Interviewer: The target is an HPt domain-containing protein from Flavobacteriaceae: MDLSFLEKFTGGDPLKMKKYIALYLDTATVLFNSIGEGIAAEDWEKVCANVHSLKPQITYMGLTNLSELLLKIEEKSKVQDTYSINEIFEQALVVHRQSKQVLEGYLET

The starting binder is a nanobody: QVQLVESGGGLVQAEGSLRLSCLVSGDFSSFYLMGWYRQAPGKQREFVARIIGGGSLSYADSVRGRFTISKDNSKKTLYLQMGSLQPEDTAVYYCRLLDSGEYWGQGTQVTVSS

Co-folded model of the target and the binder:
């Protein structure tokens, strides 16, 4: 995780940083739930749409690992590789939870 | 200017319940973080619970399953329902709100007797 982009974007203002971190955490929870629902229903249009919505925010938070996993999910959705998508999504959930803990810690400062 | 008024604290027996309220004077809809924090004598202030944005909830591990944070937009009030209270929950409880500024209440005392 690399917050340097967000620091540059906000001018290092702690309250602006917290605002954007809070908005990411709220949005990411909803979109990850929707991606999971799409995978379970094999609704690949829903999966791709939600991945596209989440990618810019993940990029602004400097979450490179998570961005790479989401790109793989999108690629596998286009060829309907359900087994690979489930494995990659489980990895993405682990990274999301770990990043969530770090970002929530920032809100406490 | 925004003012926060906590209420609902008091003395309660172990295993008892209390509901804390934080009444907000001003625009309640602008806050992207609303939370409860507590400080026991001689200890640092610690996180208890928070609501982010439209409804993402987080709890400290020590209170998960016993406390519930909620809000009522029409009453401009943030709540903390505290159940199964233990003496270790004894502290001054503060509400905290973030928008373009950071706001803290003056606190309400919760004392849990054994």
């Amino acid at each position: 995780m690399d917050l340097s982009f967000l620091e540059k974007f906000t001018g290092g203002d702690p309250l602006k940083m917290k605002k954007y971190i809070a908005l990411y955490l709220d949005t990411a929870t909803v979109l990850f739930n929707s991606i999971g629902e799409g995978i379970a229903a094999e609704d690949w249009e829903k999966v791709c749409a939600n991945v596209h919505s989440l990618k810019p925010q993940i990029t602004y938070m400097g979450l490179t690992n998570l961005s790479e996993l989401l790109l793989k999910i999108e690629e596998k959705s286009k060829v309907q590789d359900t087994y690979s998508i489930n494995e990659i999504f489980e990895q993405a959930l682990v990274v999301h939870r770990q990043s969530k803990q770090v970002l929530e810690g920032y809100l406490e400062t | 200017q925004v003012q926060l008024v906590e209420s609902g604290g008091g003395l309660v027996q172990a295993e008892g319940s209390l509901r804390l309220s934080c009444l907000v004077s001003g625009d309640f809809s602008s806050f992207y973080l609303m939370g409860w924090y507590r400080q026991a004598p001689g200890k640092q202030r610690e996180f208890v619970a928070r609501i982010i944005g439209g409804g993402s909830l987080s709890y400290a591990d020590s209170v998960r399953g016993r406390f519930t944070i909620s809000k009522d937009n029409s009453k401009k009030t943030l709540y903390l329902q505290m159940g199964s209270l233990q003496p270790e929950d004894t502290a001054v409880y503060y509400c905290r709100l973030l928008d373009s500024g950071e706001y803290w209440g003056q606190g309400t005392q919760v004392t849990v007797s054994s």

Where do they meet?

Designer: On a helical surface of the target that includes Lys18, Lys19, Ala22, Asp26, Glu104, Leu107 and Glu108. The binder's CDR1 and CDR3 loops lie near the lysines, CDR2 faces the acidic residues, and framework Tyr37 and Phe47 rest against Glu108. Numbering is sequential along each chain and follows no antibody scheme. Every structure and binding outcome here is computed rather than measured.

Interviewer: Call the best design so far the template. Would you expect R50Q to loosen its hold?

Designer: Yes, the predicted hold loosens. Binder Arg50, in CDR2, forms salt bridges with target Glu104 and Glu108. The mutant cannot be placed reliably, plausibly because glutamine offers those acids no positive charge.

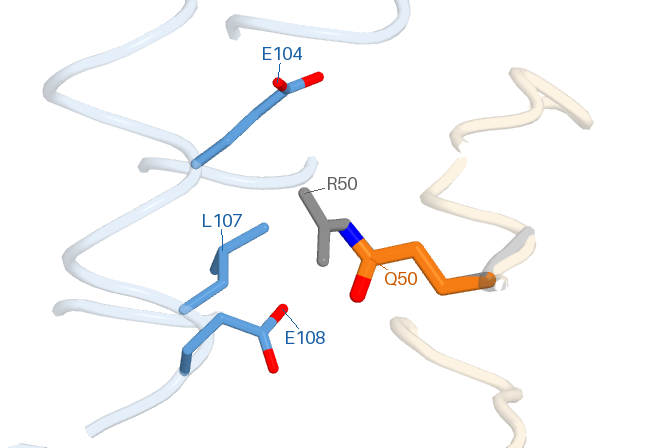
R50Q is overlaid on the template's pose near target Glu104, Leu107 and Glu108, with the old side chain gray, the new one orange and target residues blue. Here and below, any dashes link polar atoms that lie close in one sampled model; some don't hold up in repeat predictions, and the text doesn't count them.

Interviewer: Is the S100R mutant a stronger binder?

Designer: No, it is predicted to be weaker. Binder Ser100, in CDR3, only grazes target Leu15, yet with arginine the binding geometry becomes uncertain. So faint a contact doesn't explain the loss.

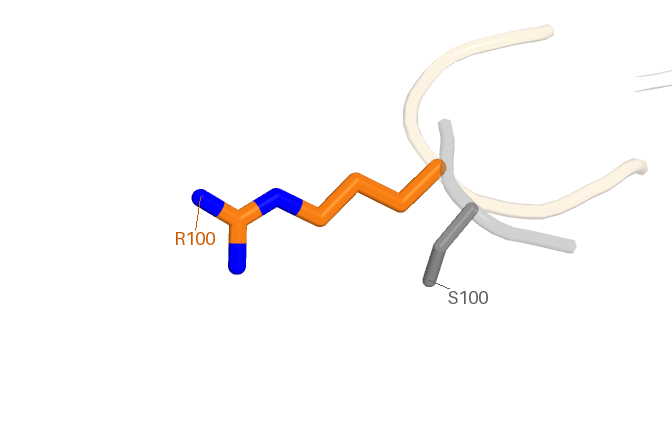
S100R is shown with no target residue close enough to draw.

Interviewer: Does R96M increase binding, decrease it or leave it unchanged?

Designer: It decreases predicted binding. Binder Arg96, in CDR3, hydrogen-bonds to the backbone of target Leu107 and Thr109. Methionine's side chain cannot donate those bonds, which may be why no dependable complex emerges.

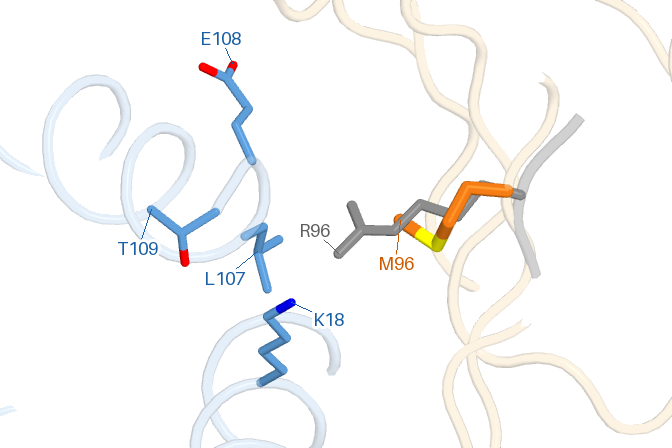
R96M is shown with target Lys18, Leu107, Glu108 and Thr109.

Interviewer: Any binding penalty from R96D?

Designer: Yes, a predicted penalty, and the placement is unresolved. Binder Arg96 sits near the like charge of target Lys18, so an acid looks attractive. But aspartate probably forfeits the backbone bonds, and it may repel target Glu108.

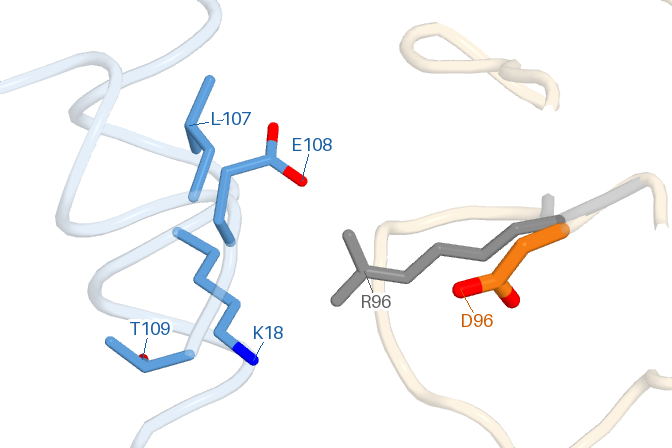
R96D is overlaid on the template's pose beside target Lys18, Leu107, Glu108 and Thr109.

Interviewer: Should S56A be considered a downgrade?

Designer: Yes, a computed downgrade, with no clear docking position. Binder Ser56, in CDR2, hydrogen-bonds to target Asp26. Alanine removes the hydroxyl and presumably supplies nothing in return.

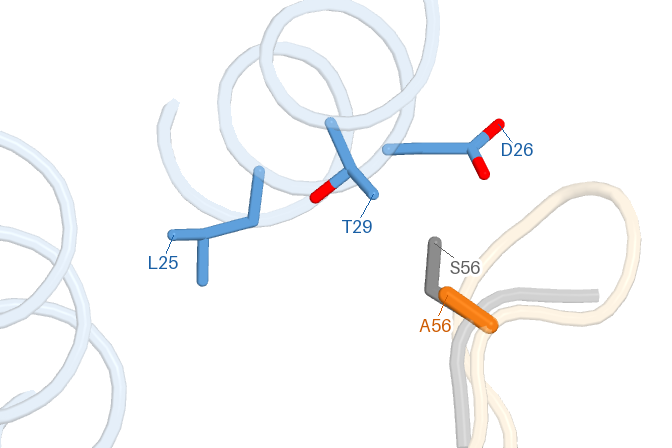
S56A is shown with target Leu25, Asp26 and Thr29.

Interviewer: Where does G53R+S56T stand relative to the template?

Designer: About level in predicted binding, so the template stays. Binder Thr56 keeps a hydroxyl and the hydrogen bond to target Asp26. In the same loop, Arg53 merely brushes that aspartate, as glycine does, so the added charge yields no salt bridge.

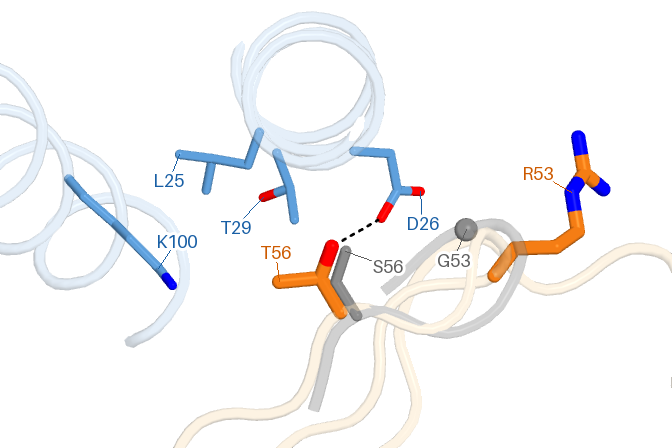
G53R+S56T is shown with target Leu25, Asp26, Thr29 and Lys100.

Interviewer: Would you expect R50H+L98D to loosen the hold?

Designer: Yes, the modelled hold loosens, and the arrangement is uncertain. Histidine is shorter than binder Arg50 and mostly neutral, likely a poor partner for target Glu104 and Glu108. Aspartate replaces CDR3's Leu98, which lies against target Lys18. Either replacement, or both, could be responsible.

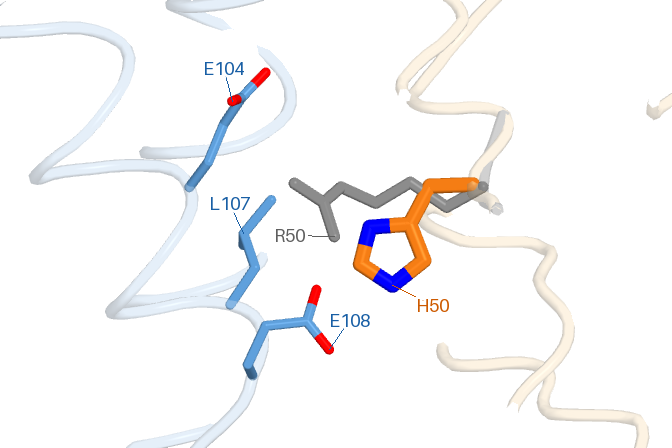
R50H is overlaid on the template's pose near target Glu104, Leu107 and Glu108.

Interviewer: Is the R96Y mutant a stronger binder?

Designer: No, it is expected to be weaker, and its position is unreliable. Tyrosine can donate a hydrogen bond, but its rigid ring may not reach the target backbone as arginine does. Hydrophobic, acidic and aromatic replacements all fall short here.

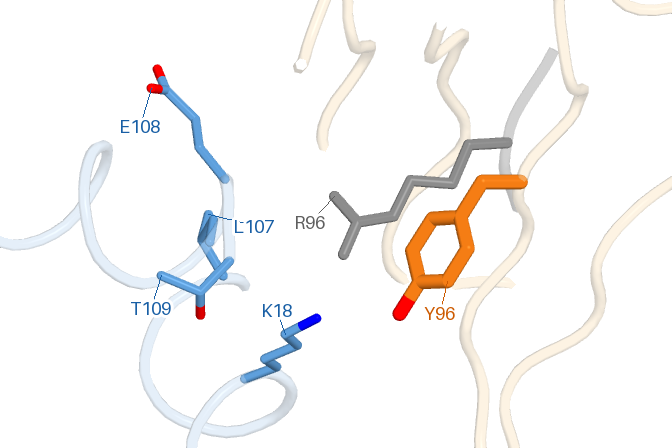
R96Y is shown with target Lys18, Leu107, Glu108 and Thr109.

Interviewer: How would you classify the effect of L98I on binding?

Designer: As a predicted decrease. Binder Leu98 rests on target Lys18, while the mutant has no trustworthy fit. Isoleucine is similarly greasy but branches closer to the backbone, suggesting that shape matters here.

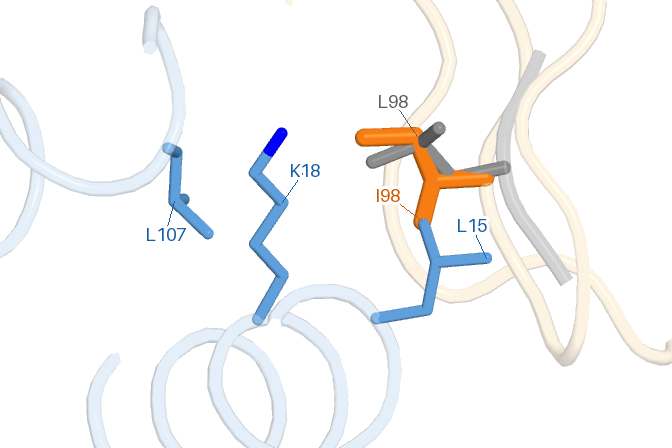
L98I is shown with target Leu15, Lys18 and Leu107.

Interviewer: Any penalty from S56Y?

Designer: None; it's a predicted bonus, and this mutant becomes the template. Binder Tyr56 gives up serine's bond to target Asp26, but lies against Leu25, Thr29, Lys100 and Glu104 and hydrogen-bonds to Glu104. The ring seems to cover surface that serine, alanine and threonine are too small to fill, while still offering a hydroxyl.

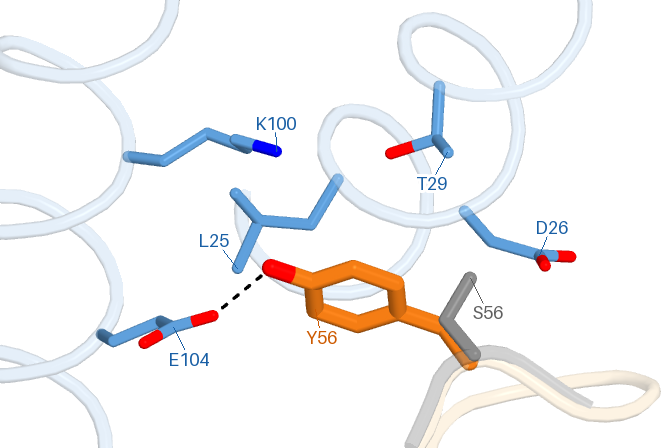
S56Y is shown with target Leu25, Asp26, Thr29, Lys100 and Glu104.

Interviewer: Is G55N+S100D a downgrade from that template?

Designer: No, a predicted upgrade, and both replacements carry forward. In CDR2, Gly55 hardly meets target Asp26, whereas Asn55 hydrogen-bonds to it through both backbone and side chain and touches target Val30. Binder Ile52 also gains contact with target Leu25. Binder Asp100 skims target Leu15, as serine does, and now Lys19, whose charge may suit it. Neither replacement can be credited alone.

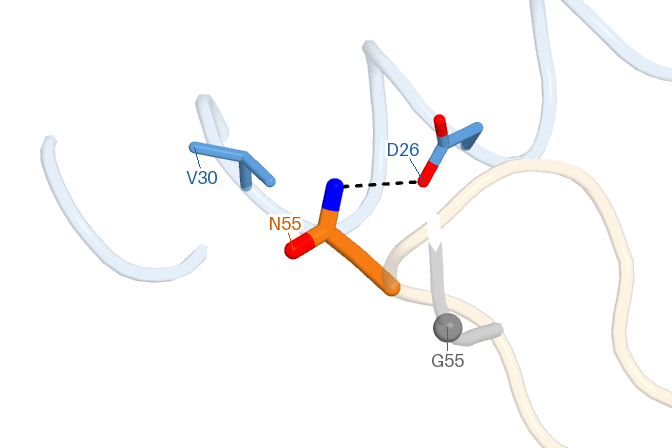
G55N is shown with target Asp26 and Val30.

Interviewer: Where does Y32D+R96W stand?

Designer: Behind the template in predicted binding. Binder Tyr32, in CDR1, covers target Lys18, Lys19 and Ala22 and bonds to the backbone of Leu15. In this template, binder Arg96 bonds to target Leu107's backbone and pairs with Glu108. Neither new residue keeps a stable contact.

Elsewhere, binder Leu33 and Ile52 lose target Leu107, and binder Gly54 loses its bond to Asp26. New contacts, including a salt bridge from binder Asp99 to target Lys19, apparently don't compensate.

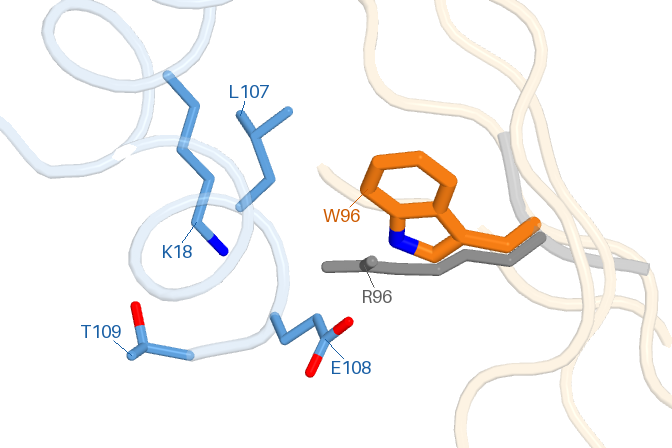
R96W is shown with target Lys18, Leu107, Glu108 and Thr109.

Interviewer: Would you expect Y32W+Y56Q to loosen the hold?

Designer: Yes, the predicted hold is far looser, with no reliable arrangement. Tryptophan may be too bulky where binder Tyr32 meets target Lys18, Lys19 and Ala22, and glutamine lacks the ring that binder Tyr56 lays against target Leu25 and Lys100. Their shares of the loss can't be separated.

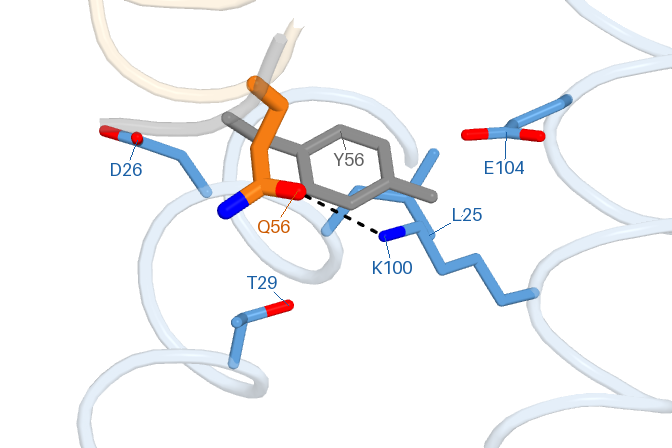
Y56Q is shown with target Leu25, Asp26, Thr29, Lys100 and Glu104.

Interviewer: Is the G54E mutant a stronger binder?

Designer: Yes, it is predicted to be stronger, and it becomes the template. Binder Gly54, in CDR2, makes a backbone hydrogen bond to target Asp26, whereas Glu54 scarcely touches that residue. Losing a bond and putting one acid near another would ordinarily look unfavorable, so the contacts don't explain this gain.

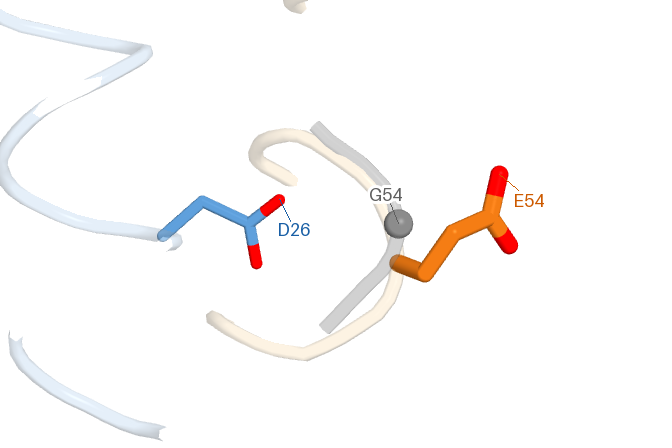
G54E is shown with target Asp26.

Interviewer: With Y32D+L33G, is binding increased, decreased or unchanged?

Designer: Greatly decreased in the prediction, and the complex is poorly defined. Binder Tyr32 lies on target Lys18, Lys19 and Ala22 and bonds to the backbone of Leu15 and Lys19, while its neighbor Leu33 meets target Leu107. Removing both large side chains probably strips CDR1 of much of its contact surface.

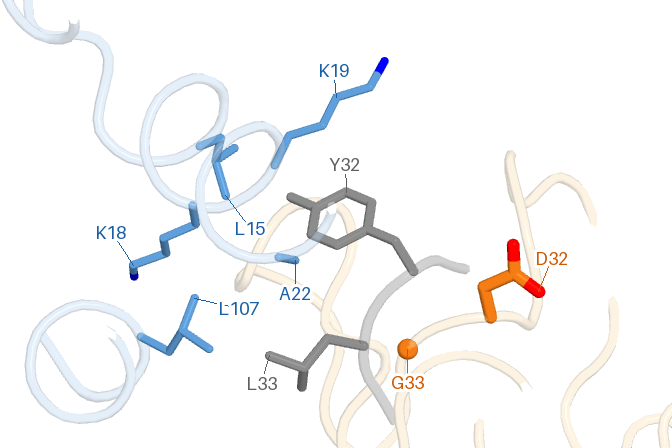
Y32D+L33G is overlaid on the template's pose with target Leu15, Lys18, Lys19, Ala22 and Leu107.

Interviewer: Any binding penalty from I52H?

Designer: Yes, a large predicted penalty. Binder Ile52, in CDR2, nestles against target Ala22, Leu25 and Leu107, a hydrophobic patch amid the charges. The mutant finds no convincing placement, likely because a flat, polar ring suits that patch poorly.

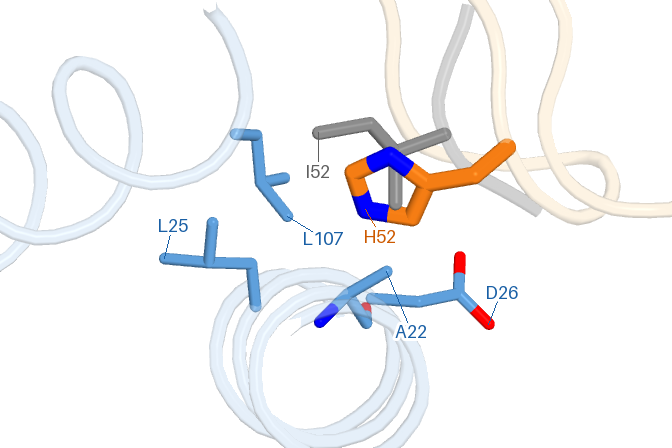
I52H is shown with target Ala22, Leu25, Asp26 and Leu107.

Interviewer: Should E102D count as a downgrade?

Designer: No, it is a computed upgrade and is kept. Binder residue 102, in CDR3, only brushes target Leu15 as either acid. The contacts change at binder Tyr32, which leaves target Lys18 and its backbone bonds to Leu15 and Lys19, settles against Leu23 and Asp26, and hydrogen-bonds to Asp26. The benefit may be indirect, though how a shorter acid would cause that shift is unclear.

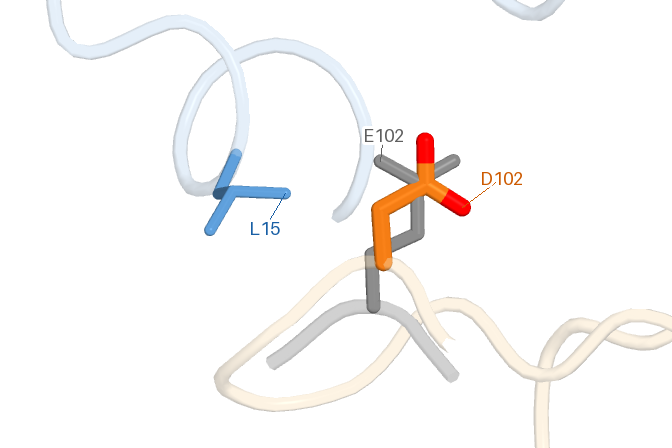
E102D is shown with target Leu15.

Interviewer: Which design is best overall?

Designer: The one carrying G54E+G55N+S56Y+S100D+E102D, with a confidently modelled interface and far better predicted binding than the start: QVQLVESGGGLVQAEGSLRLSCLVSGDFSSFYLMGWYRQAPGKQREFVARIIGENYLSYADSVRGRFTISKDNSKKTLYLQMGSLQPEDTAVYYCRLLDDGDYWGQGTQVTVSS

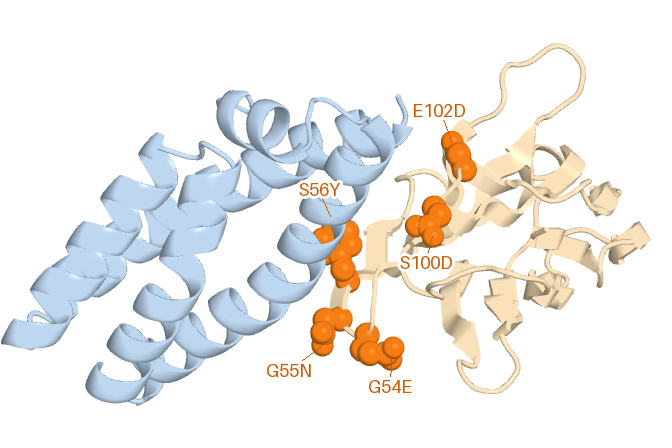
The whole final complex is shown with the target pale blue, the binder pale orange and side chains that differ from the start as orange spheres.

Interviewer: What does this target want from a binder?

Designer: The predictions favor a hydrophobic center with matched polar groups around it. Aliphatic side chains at binder Leu33 and Ile52 cover target Ala22, Leu25 and Leu107, and binder Leu98 meets target Leu15 and Lys18. Arginine is favored at binder position 50, pairing with target Glu104 and Glu108, and at 96, bonding to the target backbone despite the nearby lysine.

Tyrosine at binder position 56 combines broad packing with a hydrogen bond to target Glu104. Binder Tyr32 and Asn55 bond to target Asp26, and binder Asp100 ends up in a salt bridge with target Lys19, although no mutant isolates the contribution of those three. Binder Glu54 and Asp102 are favored for less evident reasons.

The predictions argue against replacing either arginine, or putting histidine at binder position 52, alanine at 56, isoleucine at 98 or arginine at 100. They also disfavor every tried combination that removes binder Tyr32.